# An antibody Fv against plethodontid modulating factor

How can an antibody grip a greasy patch surrounded by acids? On plethodontid modulating factor, a salamander protein, a short helix mixes Ile62, Ala64, Ile65 and Met66 with Glu58, Glu60, Asp61 and Asp63. Neighbouring strands add Phe43, Phe50 and Arg52. A binder must cover the nonpolar surface while accommodating the charges.

Target sequence: MRSTALLIVLVALFSTGEALRCYELDGTIVECEPGNDDICMYFNDGAEEFRRCGMRGECEDIDAIMKTDSTTFQCCSDDLCNA

Starting Fv: VH: QVQLPESGPRLVKPSETLSLTCSVSGEPVNIIGYAWTWIRQHPGKGLEWIGNIYHNGKTKYSPSLKTRLTISIDTSKNQFYLRLNSATAADTAVYYCARIKYEFGFSSFNFIAKMVWGQGTTVTVSS VL: DIVMTQSPLSLPVTPGEPASISCRSSQSLLYSGGDTQLDWYLQKPGQSPQLLIYLVSDRDSGVPDRFSGSGSGTYFTLKISRVEAEDVGVYYCMQSVELPYTFGQGTKVEIK

Backbone model:
Amino acid sequence: MRSTALLIVLVALFSTGEALRCYELDGTIVECEPGNDDICMYFNDGAEEFRRCGMRGECEDIDAIMKTDSTTFQCCSDDLCNA
Amino acid sequence: QVQLPESGPRLVKPSETLSLTCSVSGEPVNIIGYAWTWIRQHPGKGLEWIGNIYHNGKTKYSPSLKTRLTISIDTSKNQFYLRLNSATAADTAVYYCARIKYEFGFSSFNFIAKMVWGQGTTVTVSS
Amino acid sequence: DIVMTQSPLSLPVTPGEPASISCRSSQSLLYSGGDTQLDWYLQKPGQSPQLLIYLVSDRDSGVPDRFSGSGSGTYFTLKISRVEAEDVGVYYCMQSVELPYTFGQGTKVEIK
């Protein structure tokens, strides 16, 4: 269940400017560039594989350019969501 | 050696549909990692991206044109098409089809959008 | 939309002399993967545009080494170390960071 409404209220009450965190491929956790990178990504088509921070526009591009039935592609905006 | 000749009527009356065909040779239109694109060049002005169609049939359109615009693809004929409804004089331009080849780096997904352009065809919208 | 602004719009040159064209973007062209998505195209008279330089500074196959690109962020430069007669035409910068892809207004290079 997404608790988006509760999380939004809690974030507004307690903090501003916290960066989204994402996994890198080796399991390293990174903080994304605030105000620029607003999603986490995972991509694997058997030849190329990556995990990183990204921009929402990149998700739309990868979906159009590279996605096939055999592609694993995840684009998400929750903290550490690209596990 | 991809070739991308454009064809279609060179004169279109206002309110009618502007229709163009790009006949692709040298490469199949359904290659993953390519986009098939329309770009136009207005008289005395610069270049304007119109829209893309991809291997999976998905389209992306210029926001300024999207309500009038259809791009489609026929893999059996190895062609893709432009239809722009309700033409006006502002649609007078040289129309190019192009192939965008997307390439990526080893360690991250980097888009290098390399365009190869057709010869262009002039379309005049005039009453 | 990302606005691309070229300067100058007209560039008369003497053969053998250097030339420089600038391109400014309304926002950073750095893609999240670390590459800067700025390309240069040349439209010679009577021809369609042809790729000259990609990723700011990488020459396309067959492009002479007198052409060089540089820059980062929002400001970019194309240089021709010694202009030849075959270099005349309109030079366009283009961004491919986001749709719609956008072009500079063009810089017309011509022999004076």

All structures and binding effects here come from computation, and none is an experimental finding. Binder residues are marked HC (heavy chain) or LC (light chain), and unmarked residues are the target's. Numbering runs sequentially along each chain. Each candidate is built from and compared with the parent, the best design so far.

## Heavy-chain loops along the helix

Q: What does HC Ile32Ala/His55Tyr do?

A: It ranks worse. In the parent, HC Ile32 rests on Met66 and Thr68, and HC His55 hydrogen-bonds to the Ile65 backbone. Shrinking one and enlarging the other leaves no reliable binding pose, so neither can be singled out.

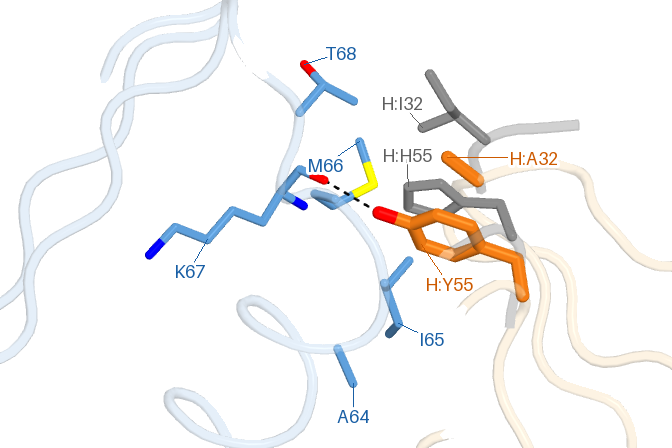
HC Ile32Ala/His55Tyr near Ile65, Met66 and Thr68, with old side chains gray, new ones orange and target residues blue. Here and below, any dashes link polar atoms that lie close in one sampled model; the text counts only contacts that most of the models share.

Q: How does HC His55Trp/Phe104Leu fare?

A: The calculation disfavors it. Tryptophan adds bulk at the histidine's backbone contact, while leucine removes the ring that lies against Met66. Either could disturb the fit, but the complex is too uncertain to tell.

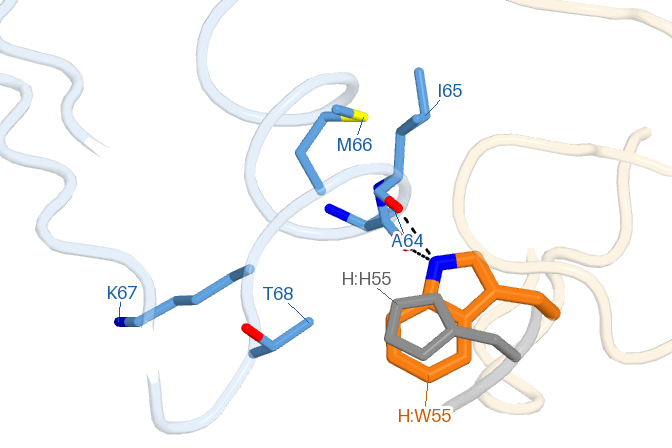
HC His55Trp beside target residues Ala64 through Thr68.

Q: What follows from HC Gly33Tyr/Phe111Met?

A: It scores below the parent, with no trustworthy placement. HC Gly33 makes a backbone-to-backbone hydrogen bond with Ile65, an approach that may leave little room for a side chain. The ring of HC Phe111, which covers Asp61, Ile62 and Ile65, is also gone.

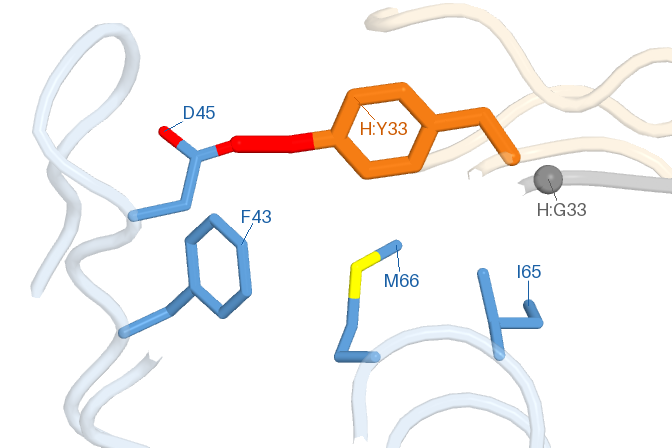
HC Gly33Tyr near Phe43, Asp45, Ile65 and Met66.

## The charged rim and CDR-H3

Q: What about HC Lys60Asn with LC Tyr31Thr/Gly33Glu?

A: Predicted affinity decreases, and the pose becomes doubtful. Asparagine cannot keep the HC Lys60 salt bridge to Glu60, and threonine has less surface than tyrosine to offer Glu58. LC Gly33 only grazes Arg52 and Glu58, so a glutamate there may meet repulsion as well as attraction.

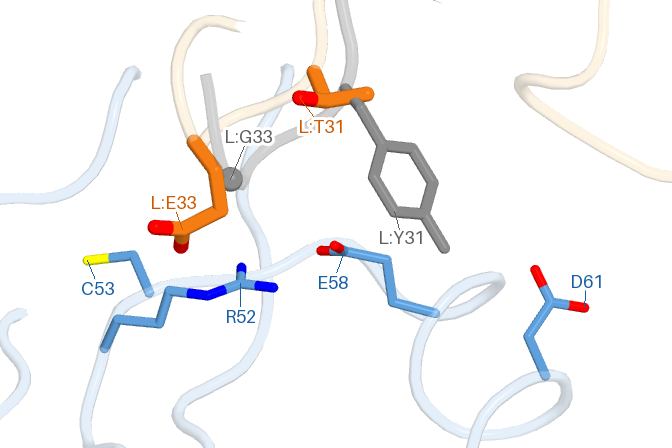
LC Tyr31Thr/Gly33Glu, laid onto the parent's pose, near Arg52, Glu58 and Asp61.

Q: How does HC Phe104Met with LC Ser32Tyr/Gly33Asp compare?

A: It ranks about level, and the parent stays. LC position 32 trades a hydrogen bond with Glu58 for packing against Arg52. HC Met104 loses the Met66 contact, and LC Asp33 finds no stable partner. Gains and losses may cancel.

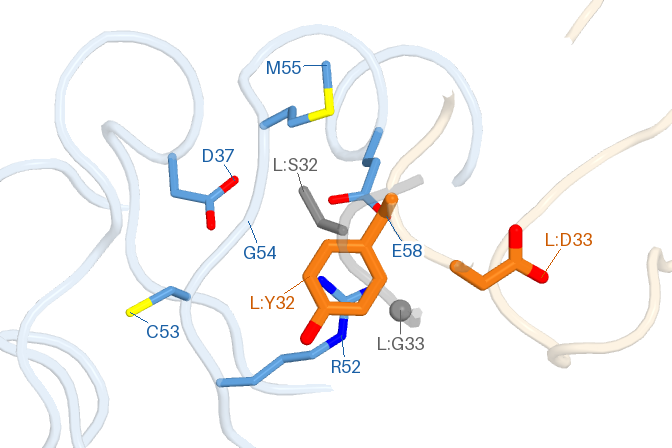
LC Ser32Tyr/Gly33Asp near Asp37, Arg52, Met55 and Glu58.

Q: What happens with HC Lys58Phe/Phe104Glu?

A: It is inferior by the score and yields no dependable complex. HC Lys58 pairs with Asp63 and leans on Ala64, but phenylalanine cannot form a salt bridge. Glutamate meanwhile brings charge to the nonpolar Met66 contact. Both are plausible costs.

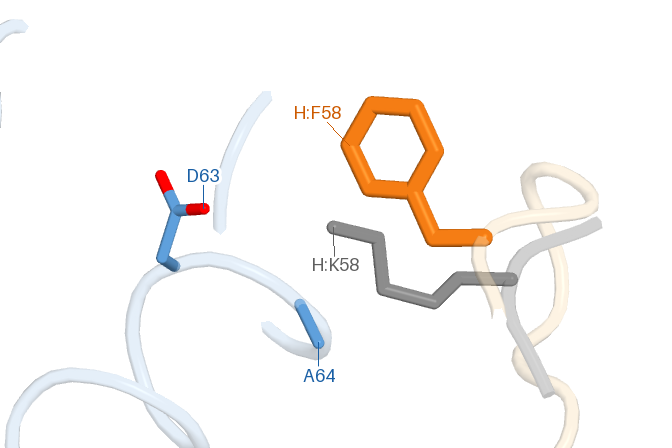
HC Lys58Phe beside Asp63 and Ala64.

Q: What is the effect of HC Gly33Ile/Phe109Lys with LC Ser32Leu?

A: The candidate ranks worse, and its placement is unresolved. HC Phe109 normally covers Phe50 and Ile62 while its backbone bonds to Arg52. Besides replacing that ring, the candidate removes the LC hydroxyl that bonds to Glu58 and may crowd Ile65 with a branched side chain.

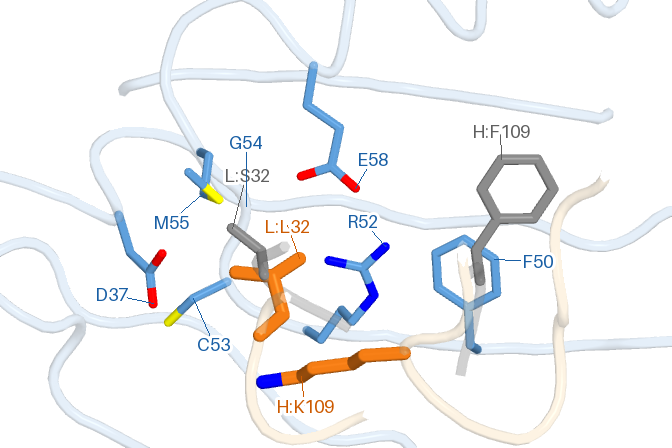
HC Phe109Lys and LC Ser32Leu near Asp37, Phe50, Arg52 and Glu58.

Q: Where does HC Gly33Tyr/Lys58Arg/Phe111Tyr land?

A: Below the parent, again without a credible pose. Arginine keeps the charge facing Asp63, and tyrosine at HC 111 keeps a ring against the helix, though with an added hydroxyl. These milder substitutions make the loss of HC Gly33 a suspect, without isolating it.

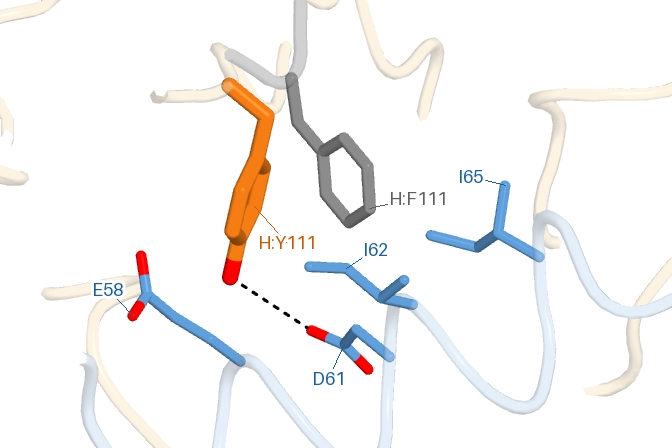
HC Phe111Tyr beside Glu58, Asp61, Ile62 and Ile65.

Q: What comes of HC Phe109Lys/Asn110Gln with LC Ser32Gly?

A: It is favored by the calculation and becomes the parent. HC Lys109 exchanges the old ring's contacts for a salt bridge with Asp37 and packing on Arg52 and Cys53, despite the arginine's like charge. HC 110 has no lasting contact before or after, and LC Gly32 gives up the Glu58 hydrogen bond.

Elsewhere, HC Phe104 reaches Ile62 and Ile65, and HC Phe106 meets Phe43. HC Asn56 loses its bond to the Ala64 backbone, and HC Phe111 leaves Ile65. The lysine's earlier showing may thus reflect its companions.

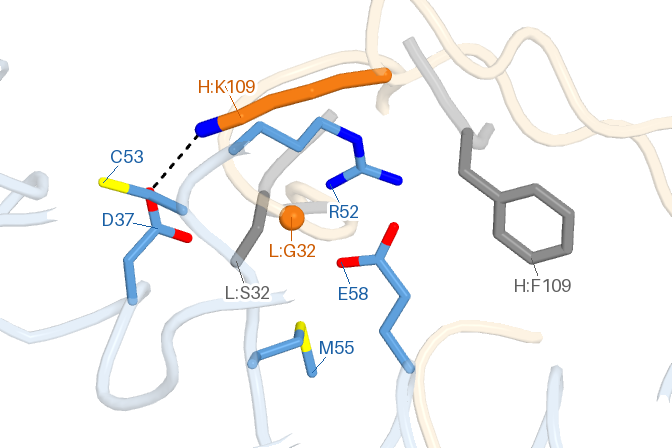
HC Phe109Lys and LC Ser32Gly near Asp37, Arg52 and Glu58, with the old binder laid onto the new pose.

## Between the helix and the strands

Q: What does HC Phe111Leu with LC Leu30Ala bring?

A: Predicted affinity increases greatly, and this becomes the parent. HC Phe111 by now only brushes Asp61, whereas leucine nestles against Asp61, Ile62, Ile65 and Met66. Its compact, branched shape may suit the helix better. LC 30 loses faint contacts with Asn36 and Met55, and its share of the gain is unknown.

The pose also shifts. HC Asn56 regains its Ala64 bond, while HC Phe104 leaves Ile65 and takes over Phe43 and Glu48 from HC Phe106. HC Lys109 now pairs with Glu48.

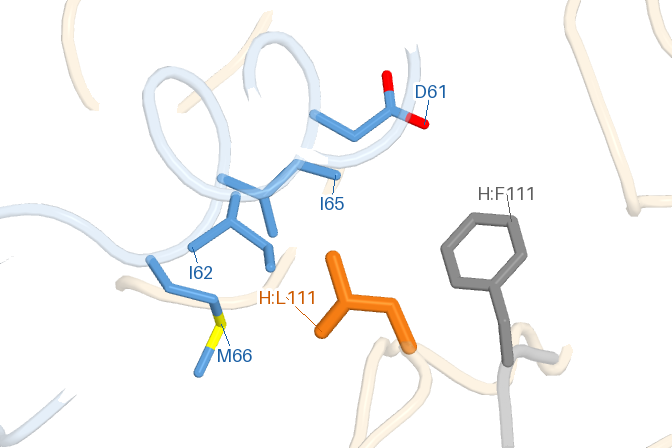
HC Phe111Leu beside Asp61, Ile62, Ile65 and Met66.

Q: How does HC Phe104Tyr/Lys109Gln perform?

A: It scores far below the parent. HC Phe104 sits among Phe43, Glu48, Phe50, Ile62 and Met66, and tyrosine loses Phe43 and Ile62. Glutamine keeps the lysine's Phe50 packing and backbone bond to Arg52, but not the Glu48 salt bridge. HC Leu111 also slips off Asp61.

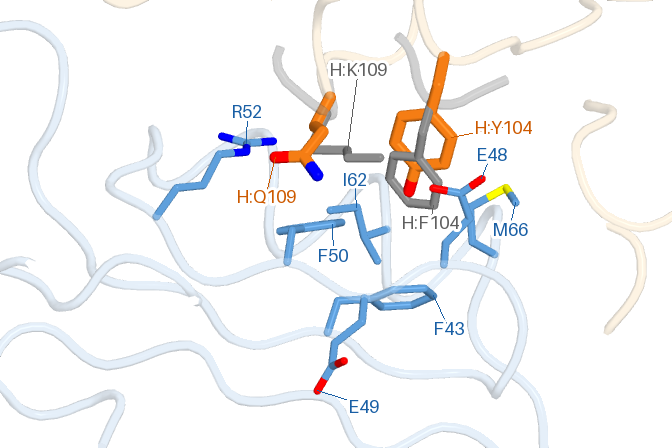
HC Phe104Tyr/Lys109Gln among Phe43, Glu48, Phe50, Arg52, Ile62 and Met66.

Q: And HC Phe104Tyr with LC Tyr31Gln?

A: The calculation strongly disfavors it. HC Tyr104 keeps Phe43 here but again loses Ile62, as HC Leu111 again loses Asp61. The hydroxyl may fit this largely nonpolar pocket poorly. However, LC Gln31 also drops the tyrosine's Gly54 packing and its hydrogen bonds to Arg52, Glu58 and the Met55 backbone, retaining only packing on Met55.

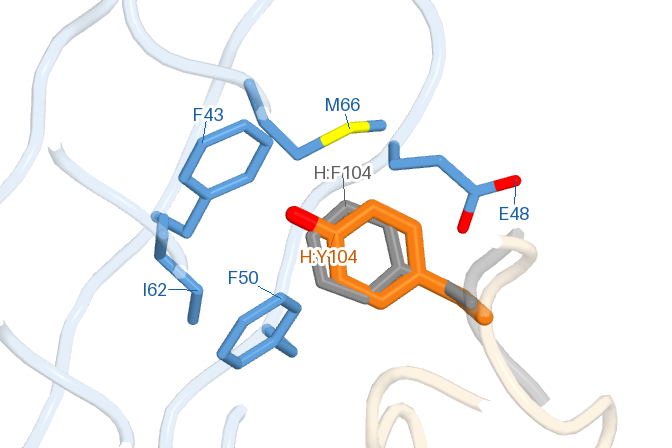
HC Phe104Tyr among Phe43, Glu48, Phe50, Ile62 and Met66.

## The helix end and the flanking loops

Q: What results from HC Gly33Leu/Gln110Glu?

A: It ranks far worse, with no convincing pose. As with tyrosine and isoleucine, leucine at HC 33 may obstruct the backbone bond to Ile65. HC Gln110 lightly touches Arg52 and Glu58, so the new acid could also be repelled by Glu58.

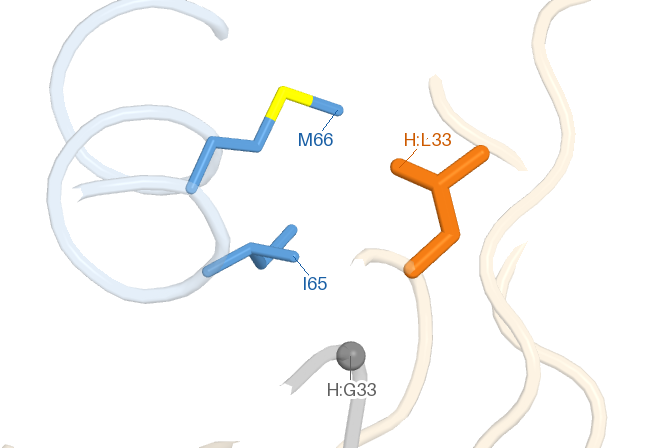
HC Gly33Leu beside Ile65 and Met66.

Q: How does HC His55Trp/Lys109Gln turn out?

A: It is far inferior by the score. HC His55 bonds to the backbones of Ile65 and Lys67. Tryptophan keeps the Ile65 bond and packs there, but loses Lys67, while glutamine again forfeits the Glu48 salt bridge.

HC Ile32, Tyr54 and Leu111 lose their packing on Met66, Ala64 and Ile65, respectively. New backbone bonds from LC Ala30 to Asn36 and LC Gly32 to Asp37 apparently cannot compensate.

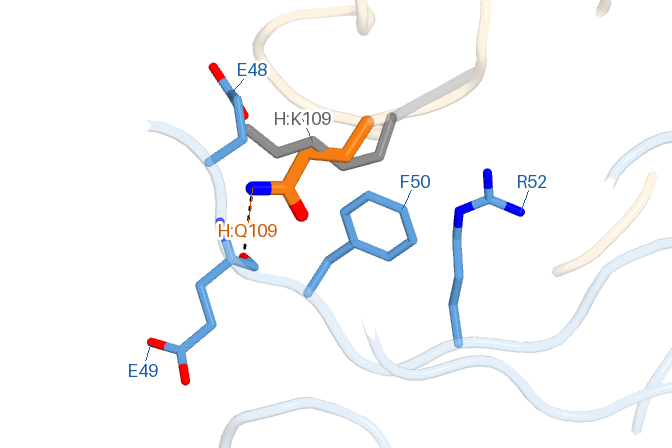
HC Lys109Gln near Glu48, Phe50 and Arg52.

Q: What does HC Ile32Ala with LC Tyr31Lys do?

A: It scores above the parent and replaces it. HC Ala32 keeps Met66 but releases Thr68. LC Lys31 keeps only packing on Met55, shedding the tyrosine's hydrogen bonds. These contacts do not explain the gain, although a positive charge may suit the acidic surroundings. Evidently the tyrosine's bonds are dispensable in this combination.

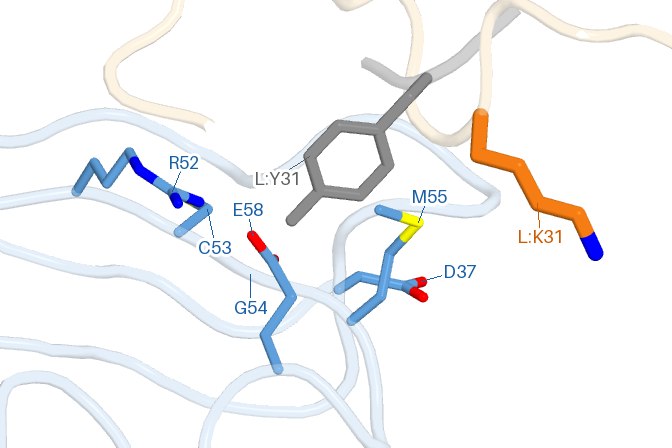
LC Tyr31Lys near Asp37, Arg52, Met55 and Glu58.

## What the site asks for

That candidate is the best overall, ranking far better than the start with a confidently modelled interface. It carries HC Ile32Ala/Phe109Lys/Asn110Gln/Phe111Leu and LC Leu30Ala/Tyr31Lys/Ser32Gly.

Final Fv: VH: QVQLPESGPRLVKPSETLSLTCSVSGEPVNIAGYAWTWIRQHPGKGLEWIGNIYHNGKTKYSPSLKTRLTISIDTSKNQFYLRLNSATAADTAVYYCARIKYEFGFSSKQLIAKMVWGQGTTVTVSS VL: DIVMTQSPLSLPVTPGEPASISCRSSQSLAKGGGDTQLDWYLQKPGQSPQLLIYLVSDRDSGVPDRFSGSGSGTYFTLKISRVEAEDVGVYYCMQSVELPYTFGQGTKVEIK

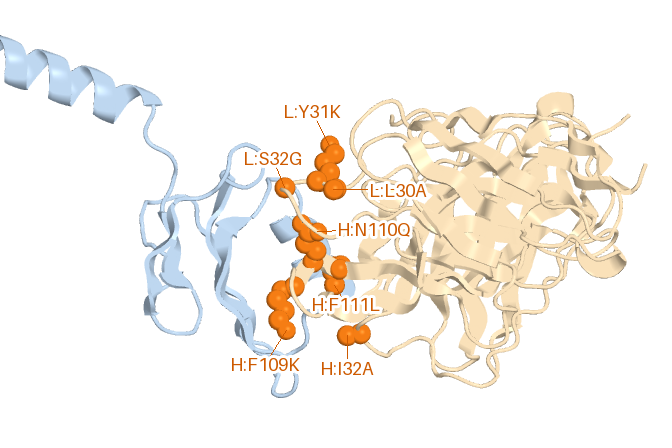
The final complex, with the target pale blue, the binder pale orange and side chains that differ from the start as orange spheres.

Because substitutions always come in groups, preferences at single positions are inferences. The predictions favor a nonpolar core, with HC Phe104 spanning Phe43, Phe50, Ile62 and Met66, and HC Leu111 against Ile62, Ile65 and Met66. HC Tyr54 and Tyr102 add cover over Ile65, and alanine suffices at HC 32.

The target's backbone is held by HC Gly33 at Ile65, HC Asn56 at Ala64 and HC His55 at Lys67, while the backbones of HC Ser108 and Lys109 bond to Arg52. Around the rim, the favored design sets HC Lys58, Lys60 and Lys109 against Asp63, Glu60 and Glu48, with LC Lys31 on Met55.

The predictions argue against bulk at HC 33, larger rings at HC 55, tyrosine or glutamate at HC 104, and neutralizing the heavy-chain lysines that pair with the target's acids.